The target is a bacterial BFN domain-containing protein: MLVKVTLARLLIREMADSQFVTLQEEGGDRMFPIAIGLPEAFAIERRLRKTPIPRPQTHDLLGNVIELLGGTLVQIVIHALEEGTFFAKLVIRQGDEMVEVDSRPSDAIALGVRSDVPIFVVDSVLEEASSEPTTDQQPPEHPGWMPDFDDAEDESEDGEDGFA

The starting design is a 68-residue minibinder: RNFKTIYAETEEEKEKAVRENPEFFKLVAKYFMRKNGIYKIDEEELVKYLIKYILKVFPGEKFYLLVF

Backbone model:
Amino acid sequence: MLVKVTLARLLIREMADSQFVTLQEEGGDRMFPIAIGLPEAFAIERRLRKTPIPRPQTHDLLGNVIELLGGTLVQIVIHALEEGTFFAKLVIRQGDEMVEVDSRPSDAIALGVRSDVPIFVVDSVLEEASSEPTTDQQPPEHPGWMPDFDDAEDESEDGEDGFA
Amino acid sequence: RNFKTIYAETEEEKEKAVRENPEFFKLVAKYFMRKNGIYKIDEEELVKYLIKYILKVFPGEKFYLLVF
Repeated sequence: MLVKVTLARLLIREMADSQFVTLQEEGGDRMFPIAIGLPEAFAIERRLRKTPIPRPQTHDLLGNVIELLGGTLVQIVIHALEEGTFFAKLVIRQGDEMVEVDSRPSDAIALGVRSDVPIFVVDSVLEEASSEPTTDQQPPEHPGWMPDFDDAEDESEDGEDGFA
Repeated sequence: RNFKTIYAETEEEKEKAVRENPEFFKLVAKYFMRKNGIYKIDEEELVKYLIKYILKVFPGEKFYLLVF
């Protein structure tokens, strides 16, 4: 039911609203993107690099609080995808108990990357997130997300359409 | 833990990053398709438009990509 995934890519575009992290099935080909905020993307990067900082930032503080209260972050579980939003939980061992804490995937990943905390995804969520929807219904003939402008004059030039 | 960082400021650098990471950028493209209610389109055509739309229409926008 749970599938282990690993961080495959982190895209940071400082002027854009959305950054992207992708998670990939360990030992498989399924991969999916999660759009995240810039602060969380920076936290992931900084904690991956173990960059020294003079004062704890939010995700360092959170990790410190967990540890000082006797907890150990055991794993991250991405357990739902609802209307384009992923839901995760932190699984924390505290003494004899396992405590589950709701989290955004971005925060969970930022928290866990410093010590390589394993990430799991419910199989049905991984299948939904990695699958391209198909339908027998006729797709829109004019996608609404692309303006029908020929500022696409760039499309007729080799260098700008010459990807691949 | 082991990763490299690709910095892309020029159009050529952006195109190279996309060319070297095609499956990742296809996932980004599909994200924007679904956000706009588009569920089926030729992947090659979509990648061309989204790369142009995200990477070329904003030529001053730089990015970097961590590859694990």

The site centers on a target strand running from Leu7 to Ile12, which pairs with the binder's second strand. The binder's second helix covers a neighboring hydrophobic patch around target Leu11 and Phe20. The target's acidic tail, which also carries Trp145, Met146 and Phe149, lies along the binder's second and third helices.

All structures and binding outcomes here are computed, and none comes from an assay. Each variant is compared with the parent sequence, the best design up to that point.

## Variant 1: Y49R

The way I see it, Y49R is a predicted gain for binding. In the binder's third helix, Tyr49 rests against target Met146, whereas Arg49 lies against Phe149. Binder Tyr53 takes up Met146, and Val57 reaches Trp145. Arginine plausibly suits this tail because it can lie along an aromatic ring while bringing positive charge to acidic surroundings. This variant becomes the parent sequence.

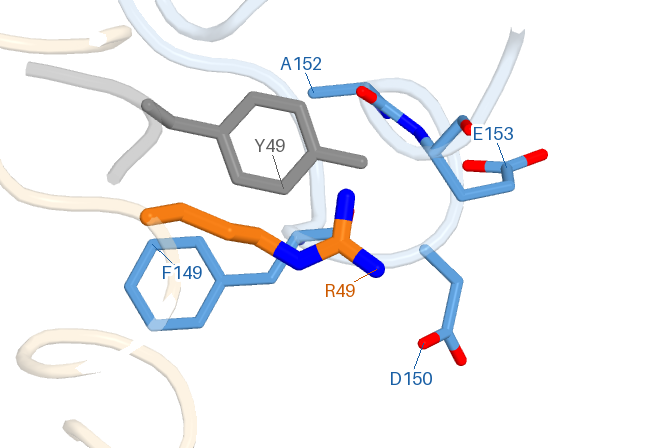
Y49R near target Phe149, Asp150, Ala152 and Glu153, with the old binder overlaid on the new pose, the old side chain gray, the new one orange and target residues blue. Throughout, dashed lines are the polar contacts of just the one model drawn; only those that persist from model to model count as bonds in the text.

## Variant 2: M33L + Y53K + F58V

Checked in silico, M33L + Y53K + F58V looks like a binder downgrade. Binder Met33 and Tyr53 both touch the tail's Met146 and Phe149, while loop residue Phe58 covers target Leu11 and Arg13. None of the replacements keeps a steady contact, and the pose shifts. Lost hydrophobic packing is the likely cost, though its division among the three is unknown. The parent sequence stays.

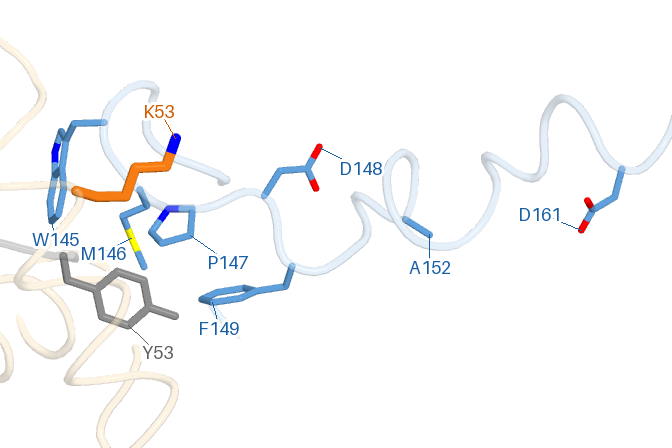
Y53K near target Trp145, Met146, Pro147 and Phe149.

## Variant 3: D42N

From what the model says, D42N likely has no effect on binding. The binder's loop residue Asp42 only grazes target Phe149, and Asn42 has no lasting partner. The charge seems unimportant at this peripheral position, and the replacement is not kept.

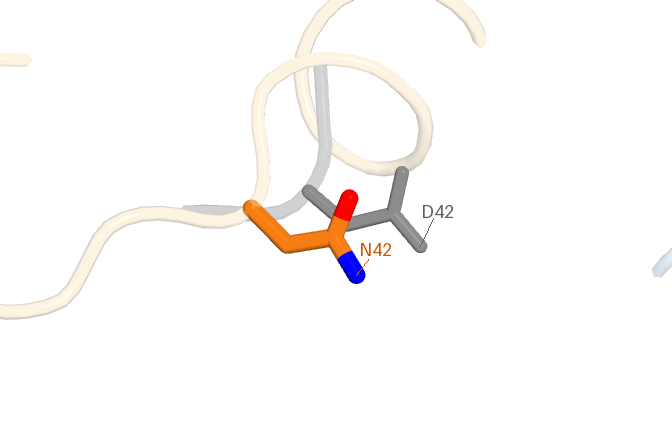
D42N, with no target residue close enough to draw.

## Variant 4: M33L + D42N + Y64R

Under M33L + D42N + Y64R, predicted affinity for the target goes up. On the binder's second strand, Arg64 preserves the tyrosine's backbone pairing with target Ile12. It also trades a hydrogen bond to target Glu45 for salt bridges with both Glu14 and Glu45. Binder Leu33 retains only Met146 in the tail, Asn42 stays clear, and Arg34 gains a salt bridge to target Glu132.

A cation between two glutamates is the most plausible explanation, but Y64R is not tested alone. All three replacements enter the parent sequence.

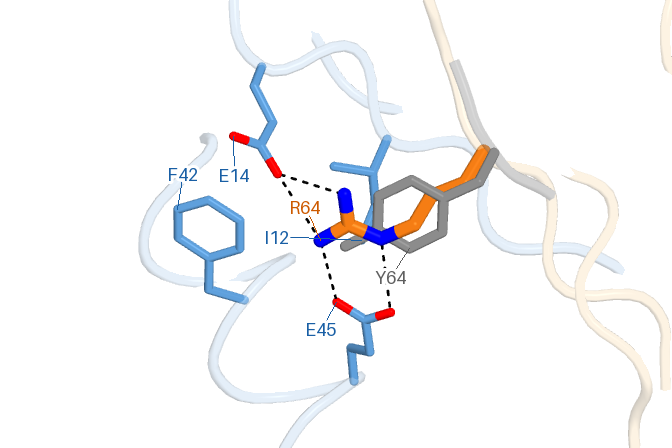
Y64R near target Ile12, Glu14, Phe42 and Glu45.

## Variant 5: R19K + R34K + R49F

As I read the prediction, R19K + R34K + R49F is a loss for binding. Binder position 19 has no steady contact either way. Lys34 gives up the arginine's salt bridge to target Glu132 and its packing on Pro133. Phe49 finds target Trp145 and Met146 but forfeits the Glu153 salt bridge that Arg49 makes in the current parent. The new packing apparently cannot repay the lost charge pairs, and the parent sequence stands.

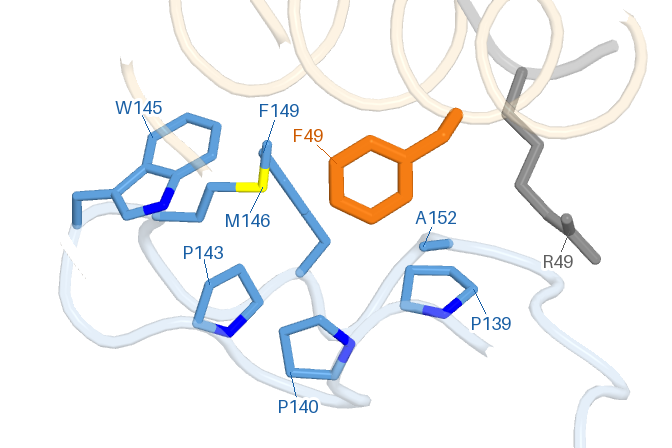
R49F near target Trp145, Met146 and Phe149.

## Variant 6: R34N + R49A + V67L

In silico, R34N + R49A + V67L looks like a major downgrade. Binder Asn34 loses target Glu132 and Pro133, while Ala49 still touches Phe149 but loses Glu153. Leu67 sits against target Arg9 as valine does. The pose shifts, and binder Leu33 and Tyr53 release Met146. This again suggests that the two arginines help secure the tail, although V67L may contribute. Nothing is carried forward.

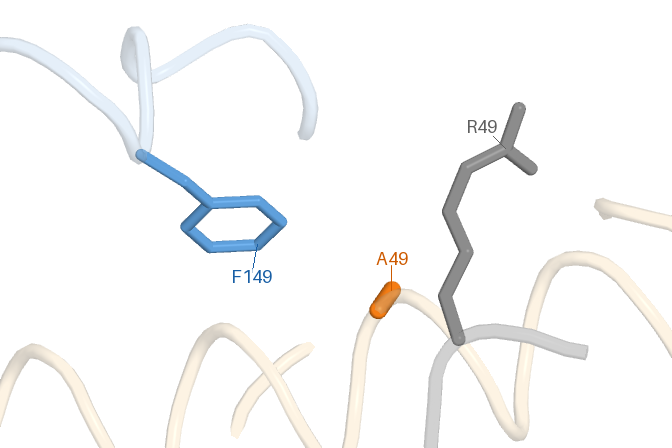
R49A near target Phe149, with the old binder overlaid on the new pose.

## Variant 7: G37V + V67E + F68D

The model says G37V + V67E + F68D likely diminishes binding severely. It yields no reliable placement, so the new contacts cannot be read. In the parent, binder Val67 touches target Arg9, and Phe68 nestles among Leu7, Ala8, Arg9 and Leu48. Acids probably suit this largely greasy strand end poorly. Binder Gly37 has no steady contact, but valine could strain its loop. The parent sequence is retained.

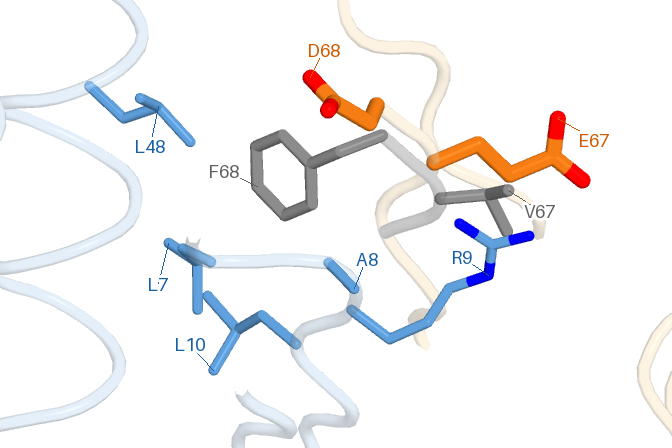
F68D and V67E near target Leu7, Ala8, Arg9, Leu10 and Leu48.

## Variant 8: I38V

Under I38V, computed affinity holds steady. The shorter binder loop residue touches target Trp145 instead of Met146, which also slips away from binder Leu33 and Tyr53. The tail seems able to settle in more than one way at little cost. Ile38 stays.

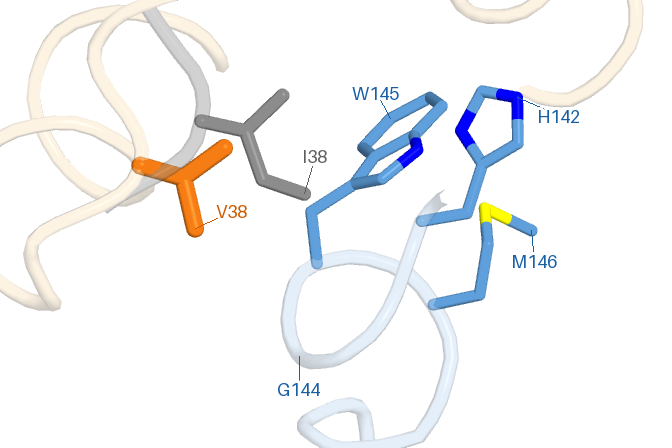
I38V near target His142, Gly144, Trp145 and Met146.

## Variant 9: E44K

To my eye, E44K is a non-event for predicted binding. Neither glutamate nor lysine at this spot in the binder's third helix engages the target. Positive charge without a partner appears to add little, even against an acidic target. The parent sequence is unchanged.

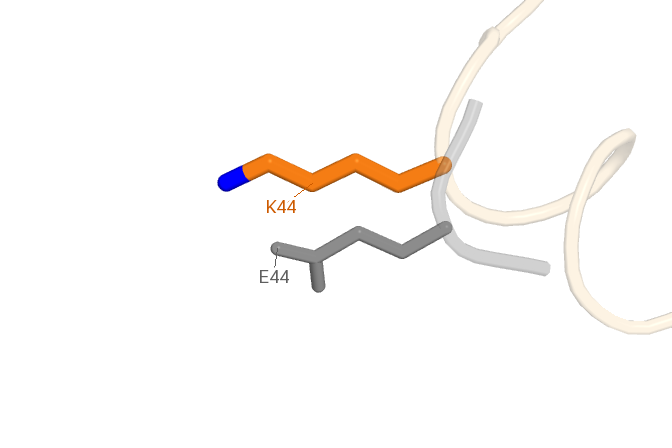
E44K, with no target residue within drawing range.

## Variant 10: F3E + F32M + K52R

Checked computationally, F3E + F32M + K52R looks like a steep downgrade. Binder Phe3 lies against target Leu48 and Arg49, and Glu3 keeps only Leu48. Binder Phe32 leans on target Phe20, which Met32 merely brushes. Arg52 gains Phe149 and a salt bridge to Glu153 in the tail, but binder Phe58 leaves target Leu11 and Arg13. Weaker aromatic packing may outweigh the new charge pair. The variant is set aside.

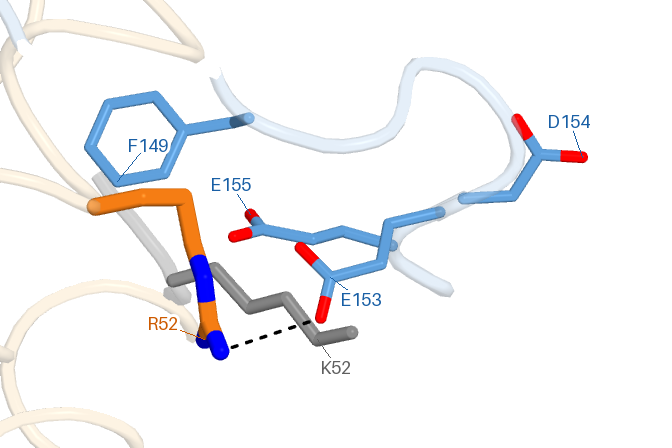
K52R near target Phe149, Glu153, Asp154 and Glu155.

## Variant 11: N36I + K62Q + L66H

Going by the model, N36I + K62Q + L66H likely diminishes binding sharply. Binder Ile36 still touches target Trp145 but loses the asparagine's hydrogen bond, and position 62 remains marginal. His66 keeps the leucine's backbone pairing and packing with target Leu10, adding a hydrogen bond to target Glu45. However, the pose shifts, and binder Phe3 and Thr5 lose target Arg49. A polar ring beside Leu10 may unsettle the fit, though no single cause is isolated. The parent sequence stays.

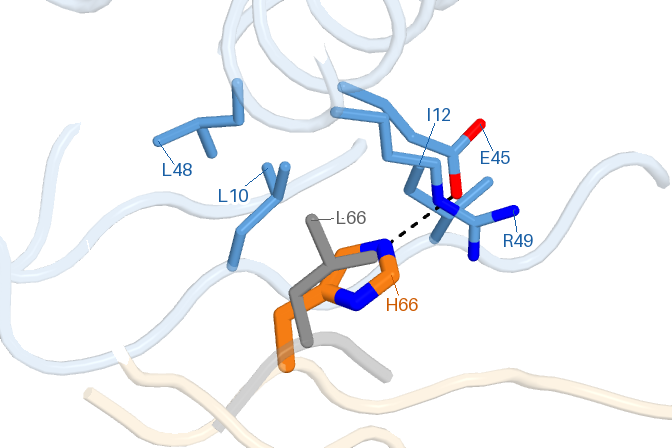
L66H near target Leu10, Ile12, Glu45, Leu48 and Arg49.

## Variant 12: F24Q + E45H + L65Y

Under F24Q + E45H + L65Y, predicted affinity drops a long way. Phe24, in the binder's second helix, spans target Arg9, Leu11, Phe20 and Thr22. Gln24 keeps Arg9 and hydrogen-bonds to Thr22 but abandons Leu11 and Phe20. Binder Tyr65 holds Leu11 while losing Arg9, and binder position 45 stays out of contact. A hydrogen bond seems poor compensation for uncovering the hydrophobic patch. These replacements are dropped.

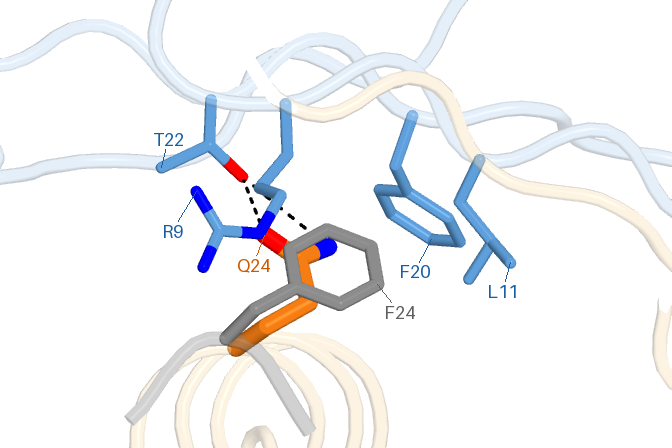
F24Q near target Arg9, Leu11, Phe20 and Thr22.

## Variant 13: F24S + K48N + E61Q

The way I see it, F24S + K48N + E61Q is a predicted loss for binding. Binder Ser24 reaches only target Arg9, and the pose shifts, with binder Phe25 moving onto Leu11. Gln61 exchanges a salt bridge to target Arg13 for contact with Met15. Binder position 48 has no partner before or after. Both polar replacements of Phe24 thus accompany losses, consistent with a need for its ring, though neither comes alone. The parent sequence stands.

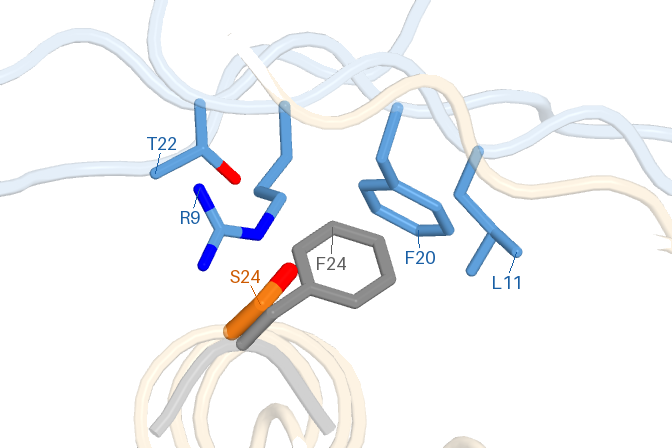
F24S near target Arg9, Leu11, Phe20 and Thr22.

## Variant 14: N36A + E43D + K52R

Checked in silico, N36A + E43D + K52R looks like a downgrade. Binder Ala36 touches target Trp145 without the hydrogen bond. Asp43 escapes the glutamate's like-charge approach to target Glu132, while Arg52 loses the lysine's contact with Glu153 and forms no salt bridge this time. The pose shifts and binder Phe58 disengages. Any relief from repulsion seems too small to offset these losses, so the parent sequence is kept.

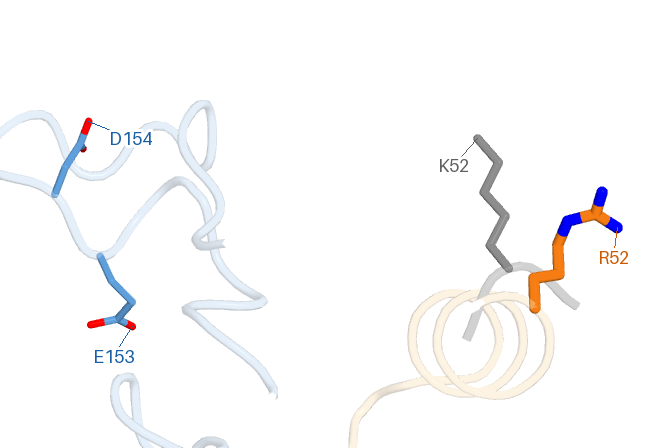
K52R near target Glu153 and Asp154.

## Variant 15: K52D

According to the model, K52D likely leaves binding much as it is. Asp52, in the binder's third helix, drops the lysine's contact with target Glu153, and binder Lys40 picks up Thr135. Tolerance of an acid suggests that position 52 matters little, pointing to the accompanying replacements in variants 10 and 14. K52D is not adopted.

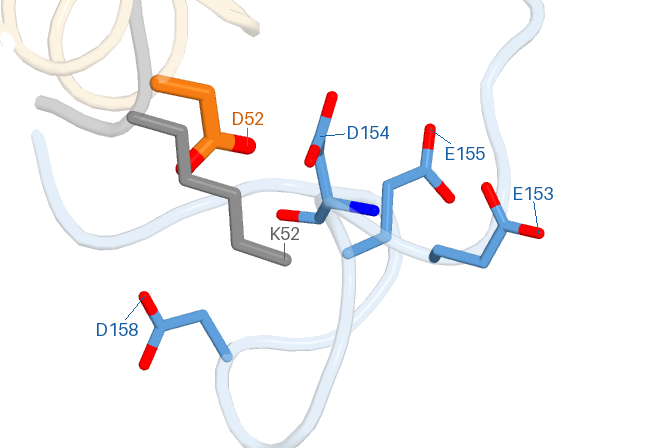
K52D near target Glu153, Asp154, Glu155 and Asp158.

## Variant 16: L33A + N36D + E43A

Under L33A + N36D + E43A, modelled affinity goes down. Binder Ala33 loses target Met146 and only skims Trp145. Asp36 leaves Trp145 for target Pro143 and a hydrogen bond to the Gly144 backbone. Ala43 removes the like-charge approach to target Glu132, yet binder Arg34 loses its salt bridge there. A looser hold on the tail may explain the result. The parent sequence remains.

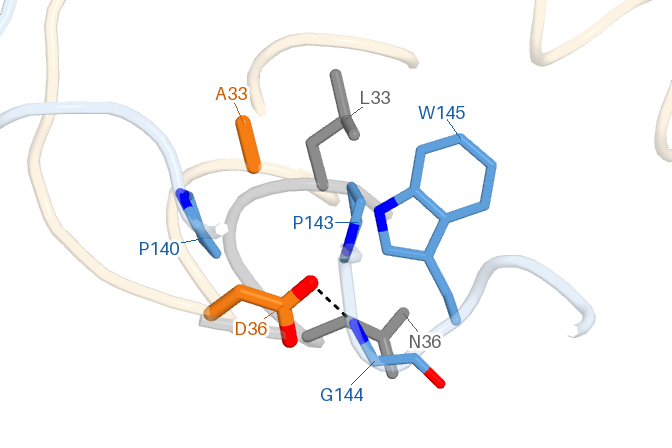
N36D and L33A near target Pro140, Pro143, Gly144 and Trp145, with the old binder overlaid on the new pose.

## What the predictions favor

The best design is variant 4, which carries M33L + D42N + Y49R + Y64R. It is predicted to bind better than the start, with a confidently modelled interface: RNFKTIYAETEEEKEKAVRENPEFFKLVAKYFLRKNGIYKINEEELVKRLIKYILKVFPGEKFRLLVF

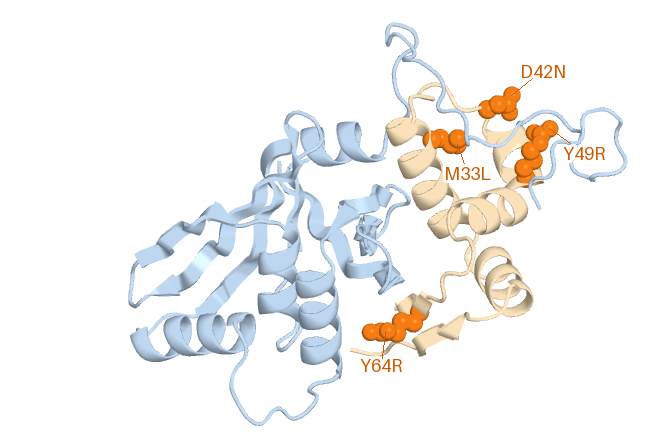
The whole final complex, with the target pale blue, the binder pale orange and side chains that differ from the start as orange spheres.

The predictions favor a binder strand whose positions 64, 66 and 68 pair with target Ile12, Leu10 and Ala8, with hydrophobic side chains at 65 through 68. Around it, they favor aromatic rings: binder Phe24 and Phe32 on the target's Phe20 patch, Phe58 over Leu11 and Arg13, and Phe3 beside Leu48.

Arginine is favored where it meets target acids: binder position 64 at Glu14 and Glu45, 34 at Glu132, and 49 at Glu153 alongside Phe149. The tail's Trp145 and Met146 appear best served by binder Asn36, Tyr53 and a sizeable hydrophobic residue at 33. Only Y49R improves the prediction as a lone replacement, so the other preferences are inferred from combinations.

Single replacements at binder positions 38, 42, 44 and 52 change little. The predictions argue against putting acids at the strand's end, replacing the interface rings with small or polar residues, and giving up the paired arginines.